Client: The target is a HigB family toxin of a type II toxin-antitoxin system, from Cyanobacteriota: MHLITRPRLLEDAEGFPKDIQKEVRAWCSVVKKAEWQCLDDIRSTYSRSVDKVGNFLVFNIKTCRLIVGFNYESQTLYYKYFLTHDEYDQEEWKNDPYFKKVEKE

The starting nanobody, numbered sequentially, is: QVQLVESGGGLVQPGGSLRLSCAASGFTSSNYLDIWVRQAPGKGPEWIAYITSRGTIYRDDSTKGRFTISRDNAKNTLYLQMTSLKPEDTALYYCARRELSGYIRNYRGPGTQVTVSS

The two are predicted to dock like this:
Amino acid sequence: MHLITRPRLLEDAEGFPKDIQKEVRAWCSVVKKAEWQCLDDIRSTYSRSVDKVGNFLVFNIKTCRLIVGFNYESQTLYYKYFLTHDEYDQEEWKNDPYFKKVEKE
Amino acid sequence: QVQLVESGGGLVQPGGSLRLSCAASGFTSSNYLDIWVRQAPGKGPEWIAYITSRGTIYRDDSTKGRFTISRDNAKNTLYLQMTSLKPEDTALYYCARRELSGYIRNYRGPGTQVTVSS
């Protein structure tokens, strides 16, 4: 699948601990090779470390959360947020206009 | 319009101390991370520490006994207190702020040079 954009995610990850940066790079490598068609395909790799929340996919990256939009037909993930546990629990990322609007179309 | 400006760098002897400051202005989000990073000549960026908007602190293990991150919200100023400085701490030290307001914005200051030499 294509990630829009990998450079921006990697730049954002530079502000995080080294073990988290390594996990982000590993995640990017998996996404590059993946041809996921549904959540069940993703869960074959990430098991319970991924979930769909509204119109987003949320990946557990150690103590952090990686939030992406998705389009299976175009084989594209859209990087939205890379959050600490505390930032994720504040739920301000749910104020993103795409959280609800993209749910049906 | 938004700005980060570091200060407090300079030349210091081994075993010395410095307090770095990062003055932030023009930012409007209440949801952000403040980060210290350093870059030595010929090396990639090295993460040091961050502090969340709630005040939760994370520090790199290699410096956590010597370096302390803090923030004064009234002055909108981030600090890095450095003690027991070593020649290998010589680097450009810069702050960054990561804002979350419907999208991620990253801001980085120009940095302040720290040189540890006898």

Consultant: Every structure and binding outcome here is predicted from a modelled interface, not measured.

Client: What's the binding outcome of R98S, in the binder's CDR3?

Consultant: The starting template has no reliable pose, so R98's partners are unknown. A predicted reduction. The serine variant isn't convincingly placed either, leaving the loss unexplained.

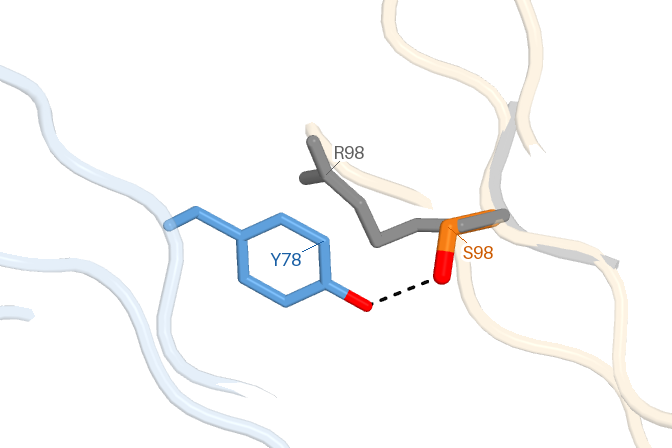
R98S near target Y78, with the old binder laid onto the new pose (old side chain gray, new orange, target blue). Here and below, any dashes link polar atoms that lie close in one sampled model; the description keeps to bonds found in a majority of the models.

Client: If I35L went into CDR1, would the complex be more or less stable?

Consultant: I35's contacts are also unknown. Less stable, by prediction. Leucine only shifts a branch in the side chain, and without a trustworthy pose I can't say why that matters.

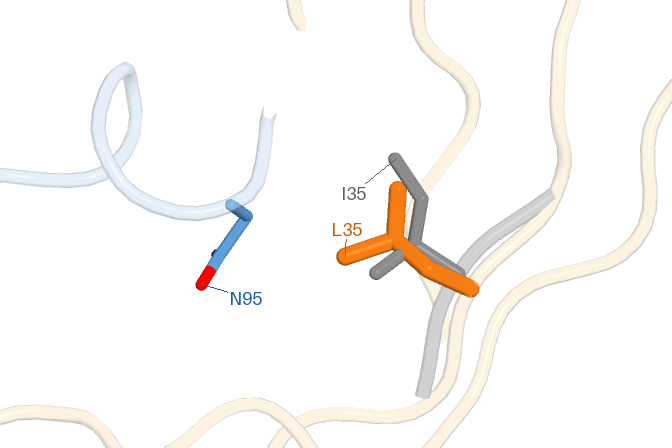
I35L near target N95, with the old binder laid onto the new pose.

Client: Would Y32F/L33N/R105W hurt the binder's grip?

Consultant: The first two sit in CDR1 and the third in CDR3, none with known partners. Yes, it weakens predicted binding. Placement stays uncertain, and no single change can be blamed.

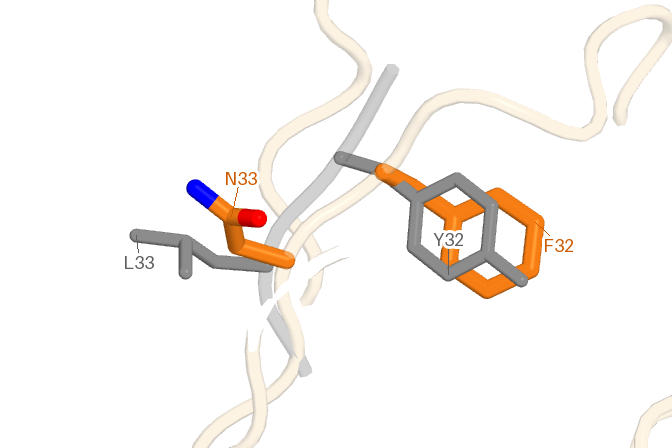
L33N and Y32F, with the old binder laid onto the new pose.

Client: Say whether S53F, in CDR2, hurts or helps.

Consultant: S53 has no contacts I can trust. It helps predicted binding and becomes the template. A pose now emerges, with F53 against target D86, E87 and Q90. The ring plausibly covers the carbon portions of those polar side chains.

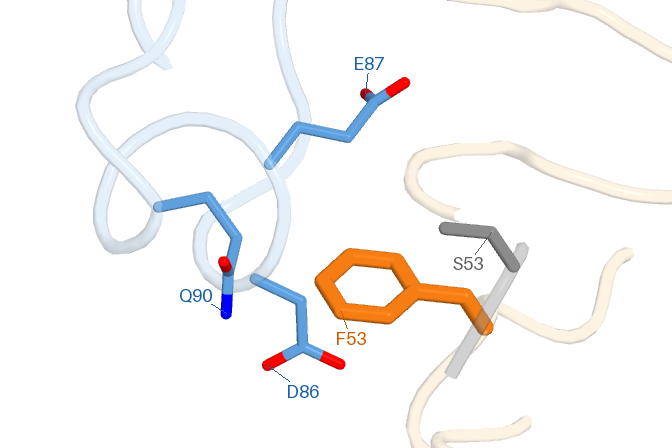
S53F beside target D86, E87 and Q90.

Client: True or false: compared with the template, R54G/T56S/Y103G changes binding very little.

Consultant: In CDR2, R54 rests on target D86 and T56 hydrogen-bonds to it, while CDR3's Y103 grazes target Y81. False; predicted binding deteriorates. The pose becomes uncertain, perhaps because two glycines remove packing and loosen the loops.

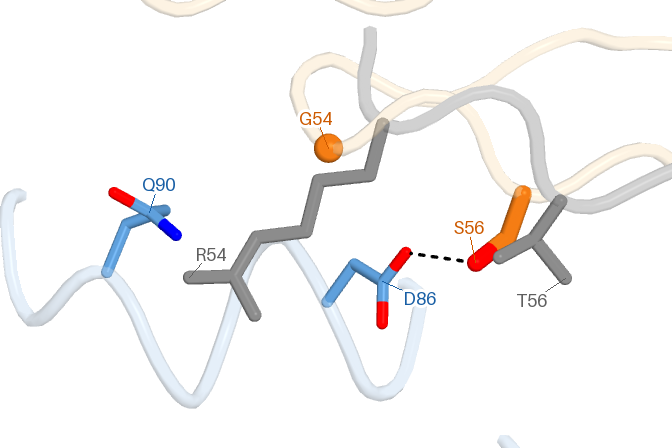
R54G and T56S beside target D86 and Q90.

Client: If we make R54L/Y58E/R98K, do we lose affinity?

Consultant: R54 leans on target D86, and CDR2's Y58 skims target P17 and T63. R98 lies against target F16, hydrogen-bonds to the F82 backbone and forms a salt bridge with E87. No, we gain a lot of predicted affinity, and this becomes the template.

L54 still meets target D86, and E58 brushes P17. K98 keeps both polar links but leaves target F16, while framework P45 picks up target E14. The slimmer lysine may deliver its charge with a better fit, but the gain belongs to the three changes together.

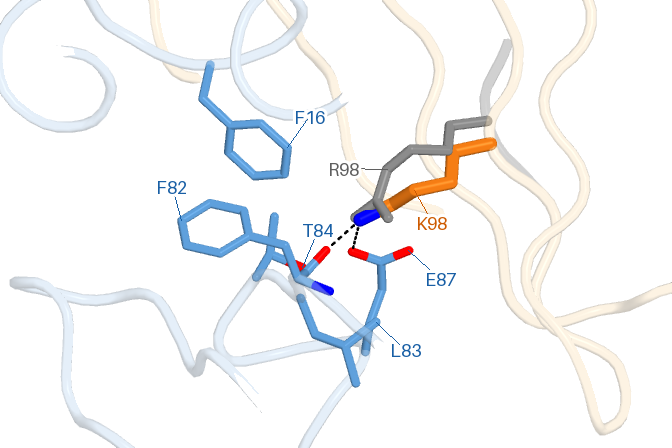
R98K among target F16, F82, L83, T84 and E87.

Client: What's the binding outcome of K98F?

Consultant: K98 holds the target's F82 backbone and E87. A large predicted reduction, with no dependable pose. A phenyl ring offers neither a hydrogen-bond donor nor a positive charge, which likely explains it.

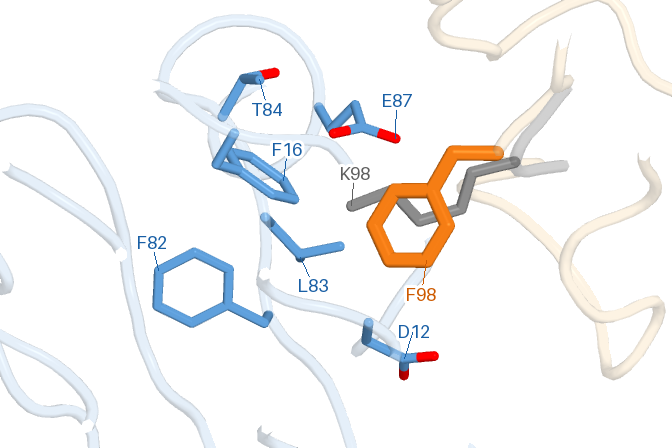
K98F laid onto the earlier pose, near target F16, F82 and E87.

Client: With Y32P in CDR1, would the complex be more or less stable?

Consultant: Y32 only grazes target E87. More stable in the model, so it joins the template. P32 makes no lasting contact, but binder L33 gains packing against target E87, while binder N31 loses target E92. Proline may help indirectly by shaping the loop.

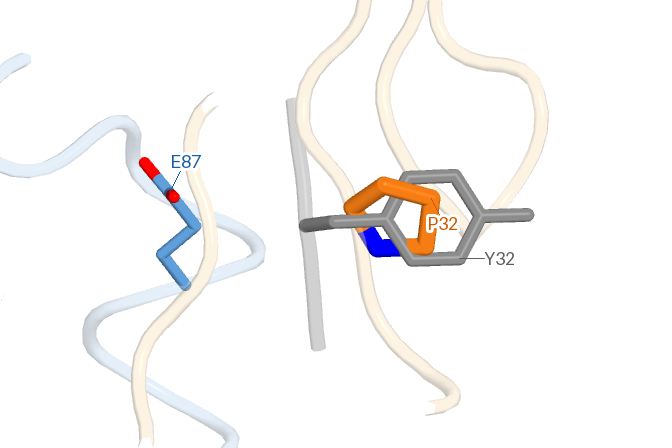
Y32P near target E87.

Client: Would N31L/Y50N/G102S hurt the grip?

Consultant: CDR1's N31 touches target Q90, CDR2's Y50 covers target F16, P17 and T84, and CDR3's G102 hydrogen-bonds through its backbone to target Y81. Yes, predicted binding weakens sharply.

L31 reaches target Q90 and E92, and binder E58 settles against P17. However, N50 trades the ring's packing for a hydrogen bond to the target's G15 backbone, S102 merely brushes target Y81 and D96, and binder L100 loses L83. Losing the ring and the bond to Y81 could both contribute.

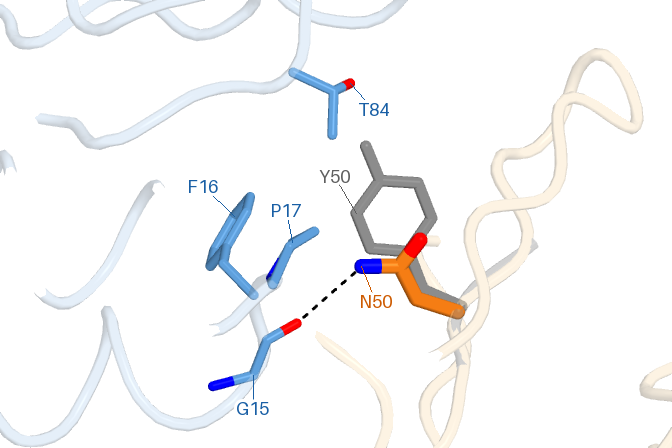
Y50N beside target G15, F16, P17 and T84.

Client: Does I35L/Y50N/N106L hurt or help?

Consultant: I35 sits against target G15, Y50 covers the patch around target F16, and CDR3's N106 hydrogen-bonds to target D12. It hurts predicted binding badly, leaving no credible pose. Leucine's side chain cannot make that hydrogen bond, and the ring is gone again, but these possible costs can't be separated.

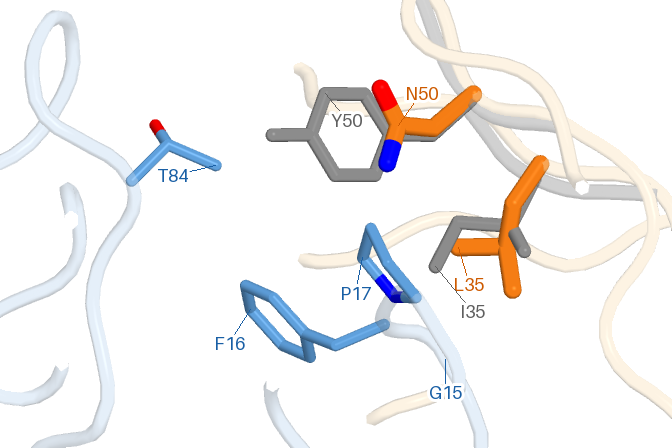
Y50N and I35L laid onto the earlier pose, near target G15, F16, P17 and T84.

Client: True or false: N31G/I35L/I104V changes binding very little.

Consultant: N31, I35 and CDR3's I104 touch target Q90, G15 and Y81, respectively. False; computed binding deteriorates. L35 and V104 keep their partners and binder P32 gains target E87, but G31 has no steady contact. A looser CDR1 or poorer hydrophobic fit might be responsible.

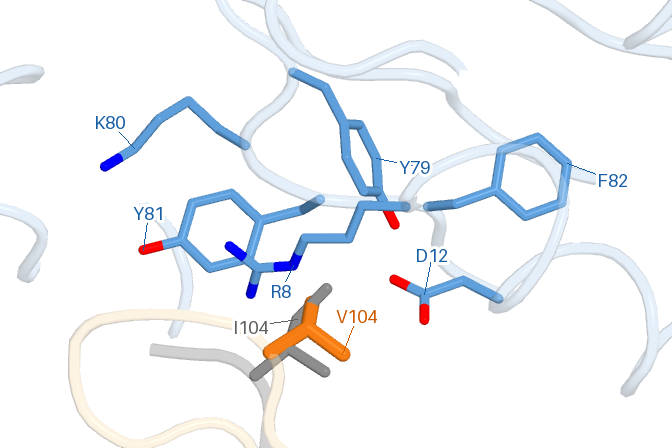
I104V near target D12, Y79, Y81 and F82.

Client: If we make Y50S/F53K/N106Y, do we lose affinity?

Consultant: Y50 covers target F16, P17 and T84, F53 lies across target D86, E87 and Q90, and N106 bonds to target D12. Yes, predicted affinity falls steeply. No clear pose remains. Serine is probably too small to replace Y50, though the other changes may matter too.

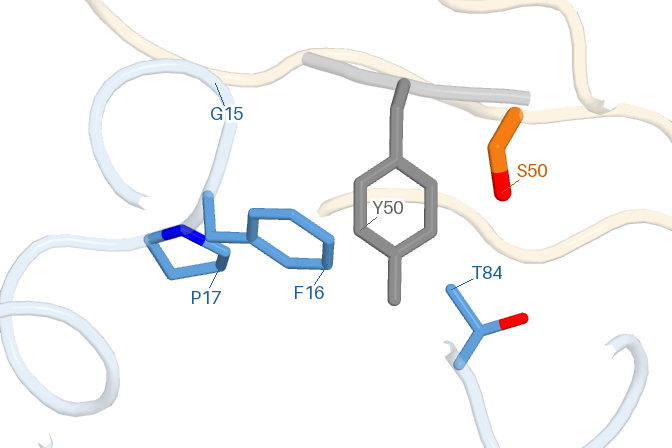
Y50S with target G15, F16, P17 and T84.

Client: What's the binding outcome of F53H?

Consultant: F53 spans target D86, E87 and Q90. No meaningful shift is predicted, so the template stays. H53 packs against D86 and Q90 and hydrogen-bonds to Q90, perhaps offsetting the lost E87 contact.

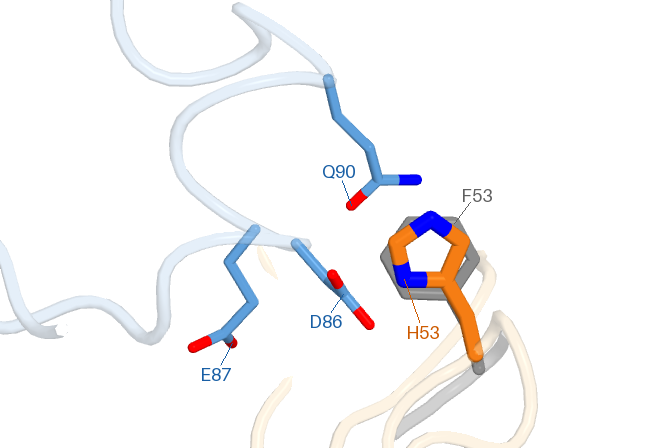
F53H beside target D86, E87 and Q90.

Client: Would Y50Q/Y103Q/I104Y make the complex more or less stable?

Consultant: Y50 rests on target F16, P17 and T84, while Y103 skims target Y81 and I104 presses against it. Far less stable, by prediction, and the pose is unresolved. Tyrosine may crowd position 104, but every round replacing Y50 fares much worse, casting suspicion on that shared loss.

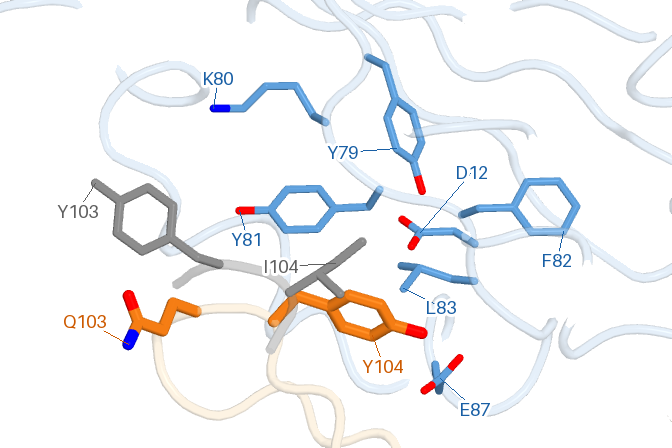
I104Y and Y103Q near target D12, Y79, Y81 and L83.

Client: Would T52S, in CDR2, hurt the grip?

Consultant: T52 nestles against target T84 and D86 and hydrogen-bonds to D86. Yes, it is expected to weaken binding. Serine keeps both interactions with D86 but loses T84, suggesting that threonine's methyl group supplies useful packing.

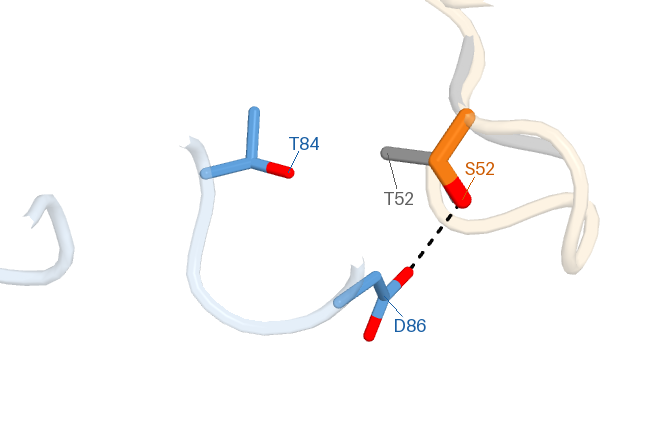
T52S beside target T84 and D86.

Client: Say whether F53S hurts or helps.

Consultant: This takes the ring off target D86, E87 and Q90. Neither, by prediction, and the template keeps F53. S53 hydrogen-bonds to Q90, while framework E46 loses packing against target K18. Since S53F helps in the starting design, the changes adopted afterwards may make the ring dispensable.

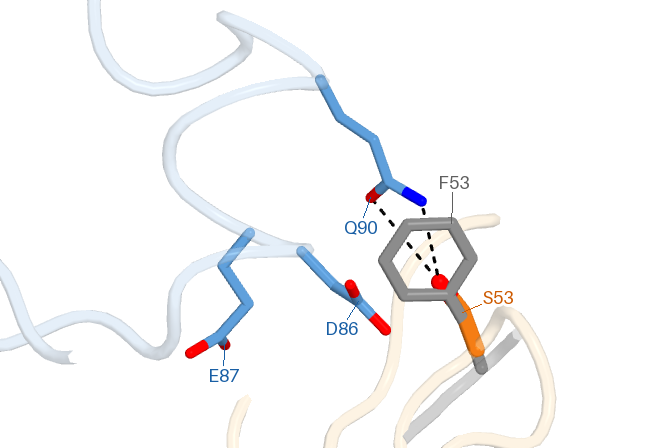
F53S beside target D86, E87 and Q90.

Client: True or false: L100Q, in CDR3, changes binding very little.

Consultant: L100 contacts target Y81, L83 and E87. True in the model, so the template stands. Q100 lies against target E87, Q90 and E92, and binder Y103 gains packing with target D12 and Y79 plus a hydrogen bond to the K80 backbone. Meanwhile, binder N31 loses Q90, and G102's bond and I104's packing with target Y81 disappear. The gains and losses seem to cancel.

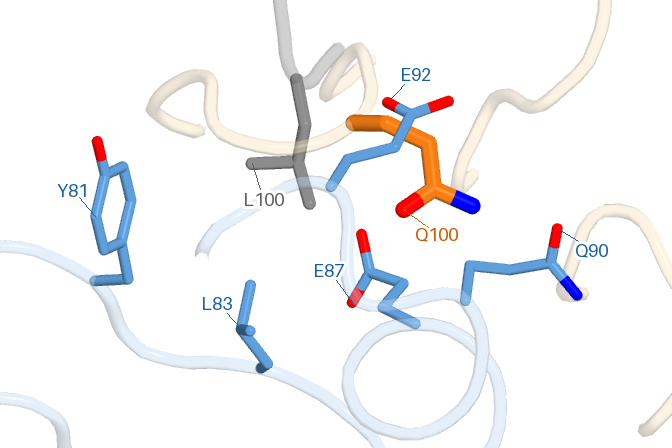
L100Q among target Y81, L83, E87, Q90 and E92.

Client: Which design comes out best?

Consultant: The one carrying Y32P/S53F/R54L/Y58E/R98K. Its predicted binding is far better than the start's, with moderate confidence in the interface. Its sequence is: QVQLVESGGGLVQPGGSLRLSCAASGFTSSNPLDIWVRQAPGKGPEWIAYITFLGTIERDDSTKGRFTISRDNAKNTLYLQMTSLKPEDTALYYCARKELSGYIRNYRGPGTQVTVSS

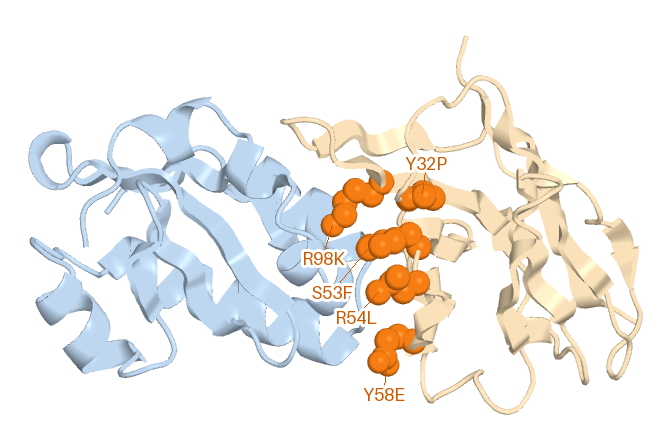
The final complex, with the target pale blue, the binder pale orange and side chains that differ from the start as orange spheres.

Client: What does this target want from a binder?

Consultant: The predictions favor hydrogen-bond donors and a well-placed positive charge facing its acidic residues. Binder K98 pairs with target E87 and the F82 backbone, T52 and T56 bond to target D86, and N106 bonds to target D12. In return, framework E46 and D60 form salt bridges with target K18.

They also favor aromatic and hydrophobic cover: binder L33, I35, W47 and Y50 over target G15 to P17, and I104 against target Y81, beside G102's backbone bond. Proline suits binder position 32. With the rest in place, position 53 accepts histidine or serine, and 100 accepts glutamine.

They argue against serine or phenylalanine at 98, serine at 52 and leucine at 35. Replacing Y50 also looks costly, although it is never changed alone.